A methionine near the end of a helix is the most distinctive residue of this site, a greasy, flexible side chain with lysines for neighbours. It belongs to a LuxR family two-component transcriptional regulator from Chitinophagaceae, and the binder is a nanobody. All structures and changes in binding described here are computed, and none is measured.

The target sequence: MKIILADDHNVLRKGLIMILEKAFPSAEIEEVSEGTDLIKKVMKQKWDIIISDISMPGLSGIDAIKQIKDISPHIPILVLSTHAPEQYALRAIRAGASGYLTKESAPEELLTAINTLLRGKKYITPEVAEILAEAYGDDFEKAPHEQLSDREFQVLQLIIKGKTISEISEALSLSVNTISTYKARILSKMHVHNNAELIKYAIDNNLM

The starting nanobody: EVQLVESGGGLVQAGGSLRLSCVASGITISNRSMAWYRQPPGNERDWVATIYRGTILYADSVKGRFTVSRDNAKNTLYLQMNSLEPEDTATYYCWDGRTNIWGQGTLVTVSS

Numbering runs sequentially along each chain, with no antibody scheme. The target's methionine is M43, on a helix that also carries K40, V42 and K44 and runs into a loop at Q45 and K46. A second helix supplies D70 and I71, followed by a loop with S72 and P73. The starting nanobody faces this patch mostly with CDR2. Each mutant is built from, and compared with, the best design so far, called the reference.

The first mutant combines L57G in CDR2 with T99S in CDR3, and predicted affinity falls sharply. In the reference, the binder's L57 lies against the target's K40, M43 and K44, while T99 has no steady partner. Leucine suits this spot because lysines offer long hydrocarbon stems beneath their charged tips. Glycine removes that packing and loosens the backbone, which is the likelier reason the mutant has no reliable bound position, although the substitutions are not tested separately.

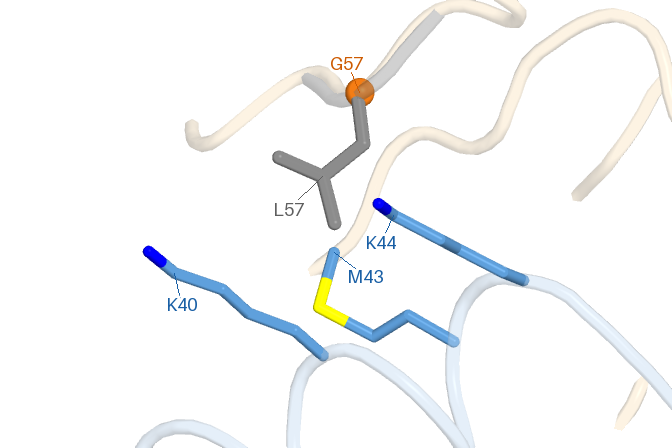
L57G laid onto the reference pose, with the old side chain in gray, the new residue in orange and target residues K40, M43 and K44 in blue. In every panel, a dashed line is a polar contact in that particular model; some don't hold up in repeat predictions, and the text doesn't count them.

T50V and Y52W, both in CDR2, bring a large fall in predicted affinity. The binder's T50 touches the target's M43 and hydrogen-bonds to its backbone. Its Y52 rests on M43, D70 and I71 and hydrogen-bonds to D70. Valine has threonine's shape without its hydroxyl, and tryptophan trades tyrosine's hydroxyl for a larger ring system. No convincing complex emerges, perhaps because these positions need polar groups as well as a close fit.

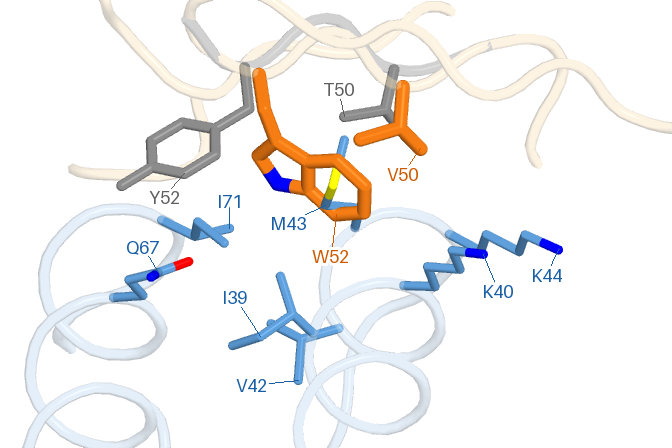
Y52W and T50V laid onto the reference pose, near target residues M43, K44, Q67 and I71.

With T55I in CDR2 and R98K in CDR3, predicted affinity drops steeply. The original T55 touches the target's M43, while R98 leans on the target's P73 and makes a backbone hydrogen bond to H74. Lysine keeps the positive charge but lacks arginine's flat guanidinium group, and isoleucine adds bulk. The mutant cannot be placed with confidence, so its contacts do not say which change matters.

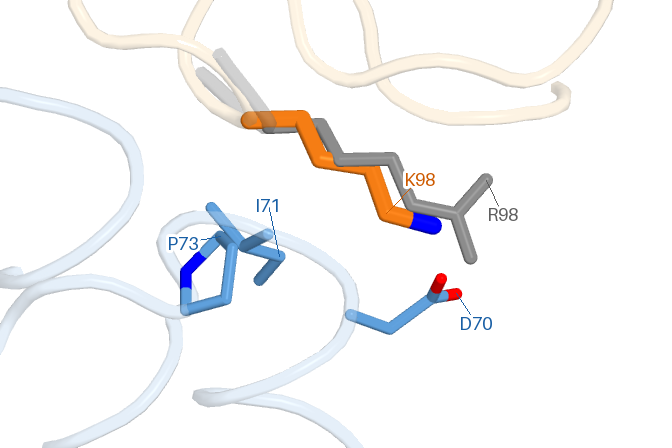
R98K beside target residues D70, I71 and P73.

Next come L57K and T99R, and predicted affinity falls far below the reference. The binder's L57 sits beside the target's K40 and K44, so a lysine here would bring like charges together. An arginine at the previously unengaged position 99 adds more positive charge facing a lysine-rich site. Repulsion is a plausible explanation for the lack of a settled pose, as is simply losing the leucine.

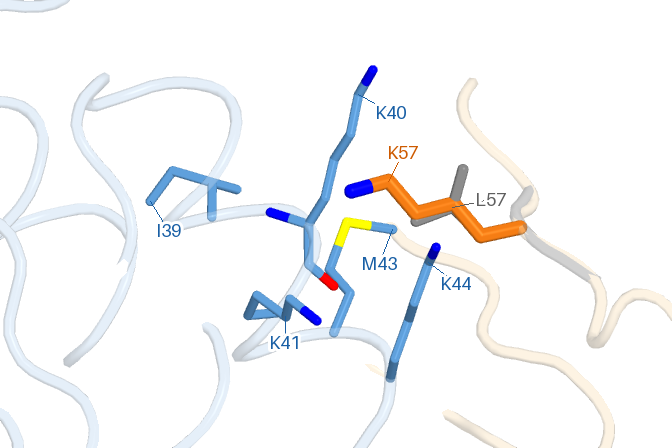
L57K laid onto the reference pose, among target residues K40, K41, M43 and K44.

Pairing L57F with R98K also lowers predicted affinity by a wide margin. Phenylalanine is hydrophobic, but its rigid ring may not fit where leucine meets the target's K40, M43 and K44. Meanwhile, the arginine against the target's P73 is replaced again. The binding geometry becomes uncertain, and either substitution could be responsible.

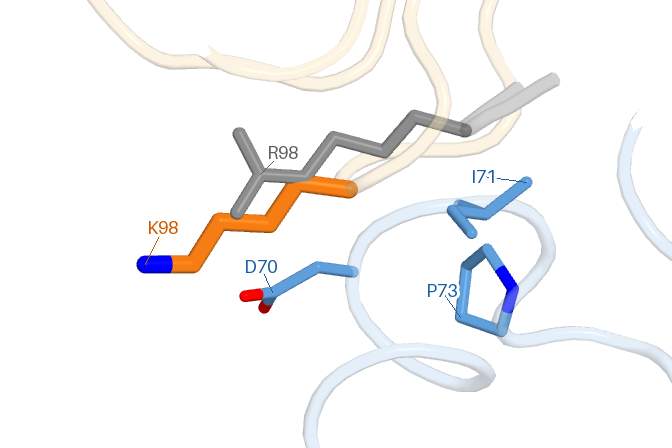
R98K with target residues D70, I71 and P73.

S33I in CDR1 arrives with R98F, and predicted affinity plunges. The binder's small S33 already touches the target's I71, so a branched isoleucine may crowd it. Phenylalanine could in principle stack on the target's P73, but it gives up arginine's positive charge near the acidic D70. With no dependable model of this complex, both explanations remain guesses.

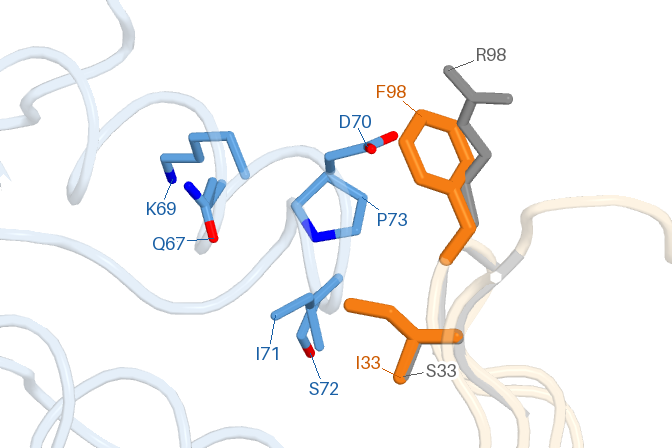
R98F and S33I laid onto the reference pose, near target residues D70, I71, S72 and P73.

L57M is tried alone, and the fall in predicted affinity is large. Methionine is among the gentlest replacements for leucine, yet the packing against the target's K40, M43 and K44 gives way to an ill-defined pose. Here the cost belongs to position 57 alone. Hydrophobicity is apparently not enough, and leucine's compact, branched shape may be what this surface needs.

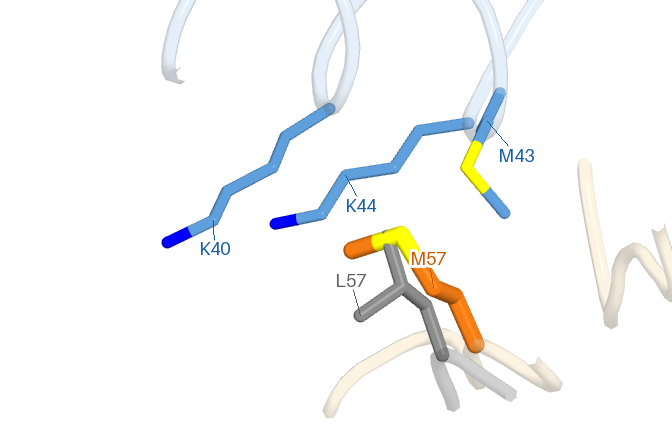
L57M next to target residues K40, M43 and K44.

G97H, in CDR3, is also tried alone, and predicted affinity rises. The glycine only grazes the target's I71, S72 and P73. Histidine reaches across to pack against V42, M43 and I71, and hydrogen-bonds to the backbone of V42 and Q45. Backbone groups at the end of a helix often lack partners, and a small ring with polar nitrogens seems well suited to satisfying them while filling the gap.

The surrounding interface adjusts too. The binder's Y37 gains a hydrogen bond to the target's K44 backbone, its R98 gains one to the D70 backbone, and its W95 settles against Q45. The binder's N100 loses its hydrogen bond to K46. G97H is carried forward in the new reference.

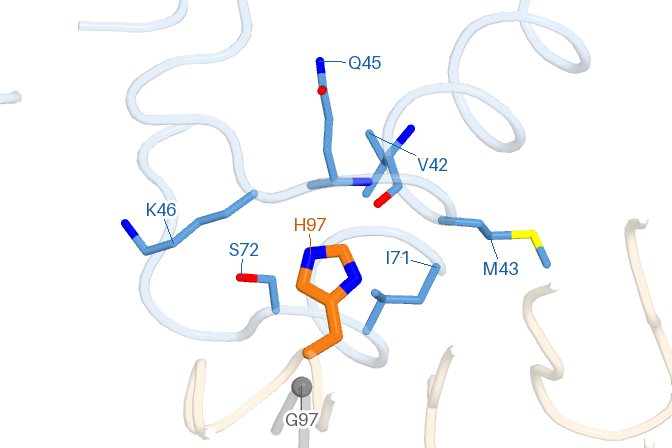
G97H among target residues V42, M43, Q45, K46, I71 and S72.

H97W changes the same position, and predicted affinity falls steeply. Tryptophan is much larger than histidine and has only one ring nitrogen. It probably cannot fit beside the target's V42, M43 and I71 while reproducing the backbone hydrogen bonds, and the mutant finds no clear way to dock.

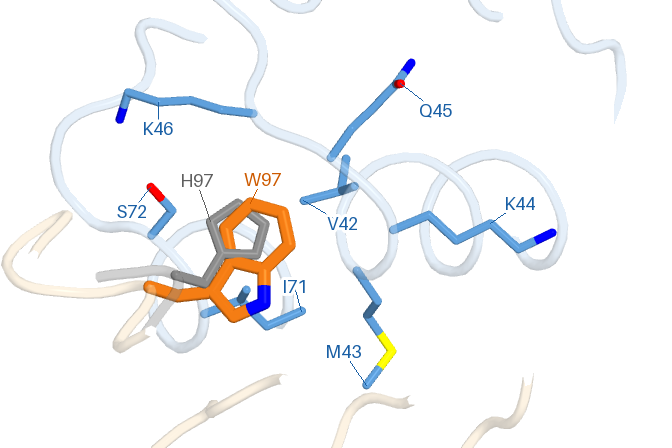
H97W with target residues V42, M43, Q45 and I71.

For H97R together with N100R, the result is a large drop in predicted affinity. In the reference, the binder's H97 is tucked against the end of the target's helix, and its N100 touches the target's K46. The substitutions put long, positive side chains near that lysine and remove the compact ring. Crowding or repulsion could each explain why no trustworthy pose remains.

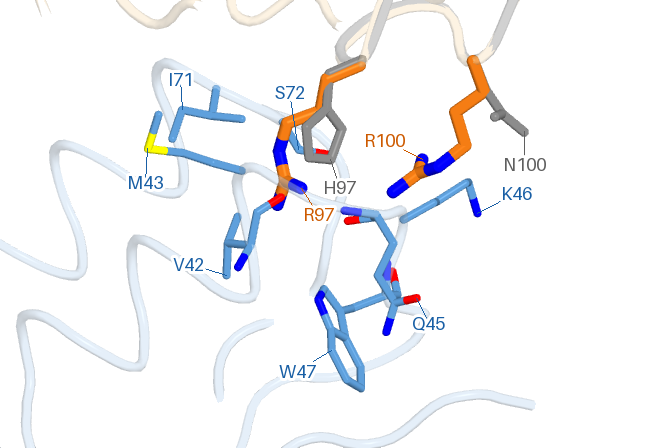
H97R and N100R laid onto the reference pose, near target residues V42, M43, Q45 and K46.

The CDR2 pair R53K and L57W sends predicted affinity far down. The binder's R53 forms a salt bridge with the target's D70, and L57 now rests on K40 and M43. Lysine might keep the salt bridge, though with less reach, whereas tryptophan needs far more room than leucine. The mutant's placement is unresolved, but the sensitivity seen with L57M makes position 57 the stronger suspect.

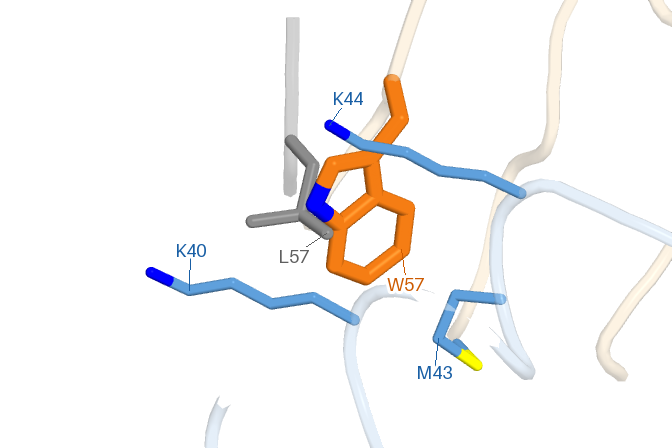
L57W beside target residues K40, M43 and K44.

When T55I is combined with W95S in CDR3, predicted affinity rises. T55 only brushes the target's M43 in the current reference, while isoleucine packs against it, a natural match of nonpolar side chains. Serine at 95 gives up tryptophan's contacts with the target's Q45 and K46. The binder's H97 also loses its packing on V42 and its hydrogen bonds to the V42 and Q45 backbone.

Better coverage of M43 may outweigh these losses, though the contacts do not fully explain the gain. The result also suggests that R98K was the trouble in the earlier T55I mutant, albeit in a different background. Both T55I and W95S join the reference.

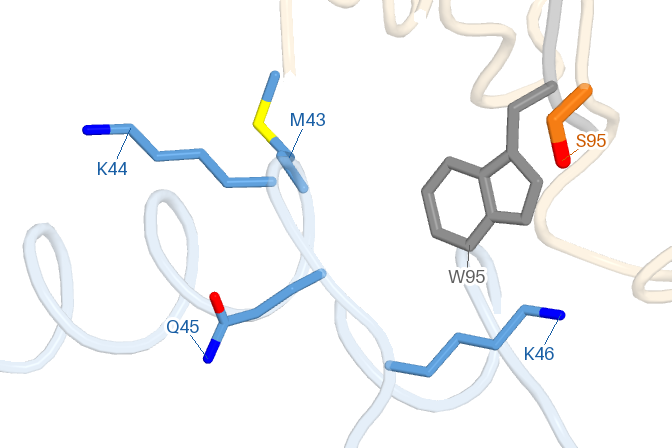
W95S with target residues M43, K44, Q45 and K46.

H97F and N100Y follow, and predicted affinity falls heavily. In this reference, H97 touches the target's M43 and makes a backbone hydrogen bond to S72, while N100 lies against the target's K46. Phenylalanine is larger than histidine and has no polar ring atoms, and tyrosine adds bulk nearby. The complex loses its defined arrangement, possibly because CDR3 has no room for these rings.

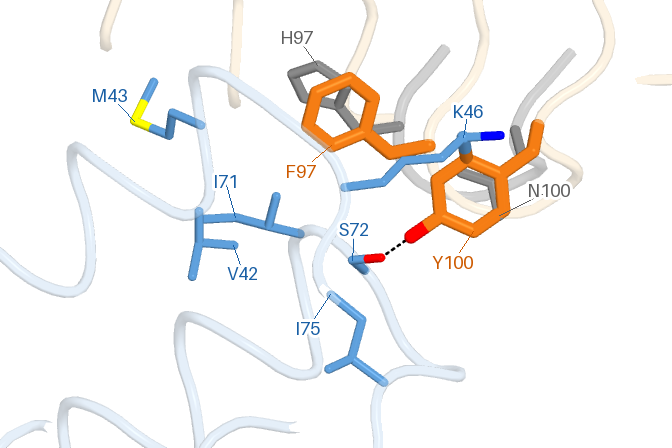
H97F and N100Y near target residues V42, M43, K46, I71 and S72.

A mutant carrying S33R and H97T shows a steep fall in predicted affinity. Arginine puts a long, charged side chain where serine meets the target's I71, and threonine is probably too short to replace histidine against the target's M43. No credible pose is available to separate these effects.

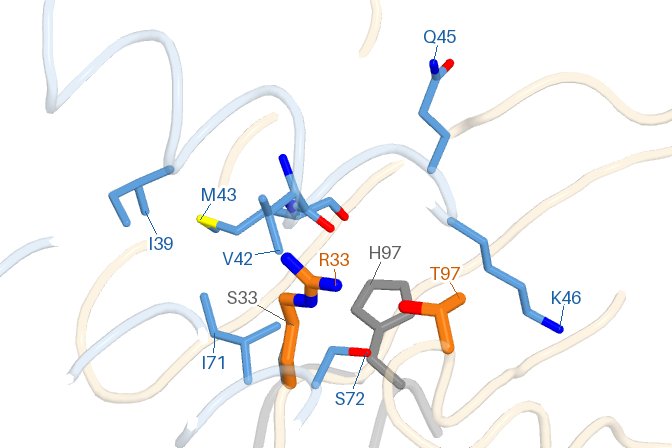
S33R and H97T laid onto the reference pose, near target residues V42, M43, Q45 and I71.

T50S is paired with S95W, which restores the original tryptophan, and predicted affinity rises. Like threonine, serine at 50 touches the target's M43 and hydrogen-bonds to its backbone, keeping the hydroxyl that the earlier valine lacked. W95 again lies against the target's Q45 and K46. The binder's H97 regains its hydrogen bonds to the V42 and Q45 backbone and also packs against Q45, while R98 loses a salt bridge it had formed with D70.

Those histidine bonds leave and return with W95, which suggests that the tryptophan helps position the ring. Still, neither substitution can take the credit alone, and both are kept.

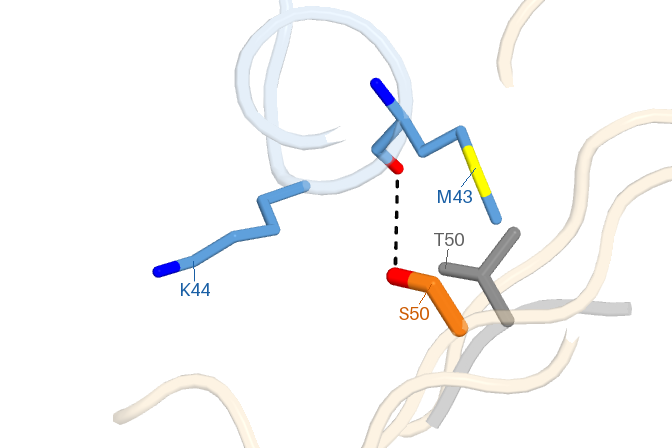
T50S beside target residues M43 and K44.

This mutant is the best design overall, with predicted affinity far above that of the starting nanobody. It differs from the start by T50S, T55I and G97H, and its interface is modelled with confidence.

The final sequence: EVQLVESGGGLVQAGGSLRLSCVASGITISNRSMAWYRQPPGNERDWVASIYRGIILYADSVKGRFTVSRDNAKNTLYLQMNSLEPEDTATYYCWDHRTNIWGQGTLVTVSS

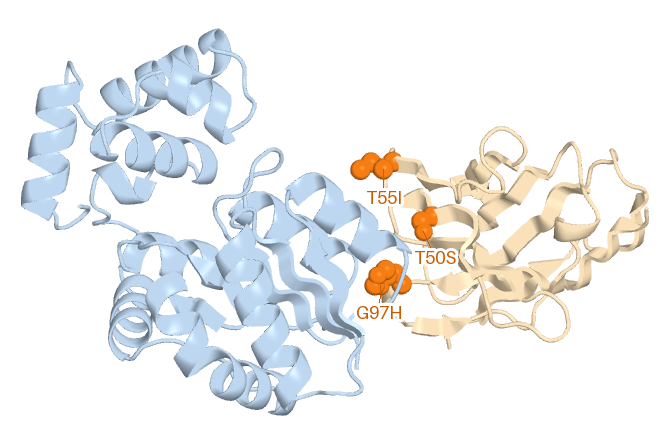
The whole final complex, with the target in pale blue, the binder in pale orange and the side chains that differ from the start as orange spheres.

The predictions favor a binder that surrounds the target's M43 with closely fitting side chains and hydrogen-bonds to the backbone around it. The binder's Y52, I55 and L57 provide aromatic and branched nonpolar packing. A small hydroxyl side chain at 50, histidine at 97 and the framework's Y37 bond to the target backbone from V42 to Q45. Histidine at 97 is the only gain shown by a substitution on its own.

Around that core, the predictions favor keeping the binder's Y52 and R53 as polar partners for the target's D70, a small S33 against I71, and R98 against P73. The binder's W47 and W95 cover the target's K44, Q45 and K46, with a neutral N100 also beside K46.

The clearest things to avoid are replacing L57, even with methionine, and enlarging H97 to tryptophan. On the weaker evidence of paired substitutions, the predictions also disfavor other replacements for H97 or R98, bulk at 33, loss of the hydroxyls at 50 and 52, and added positive charge near the target's lysines.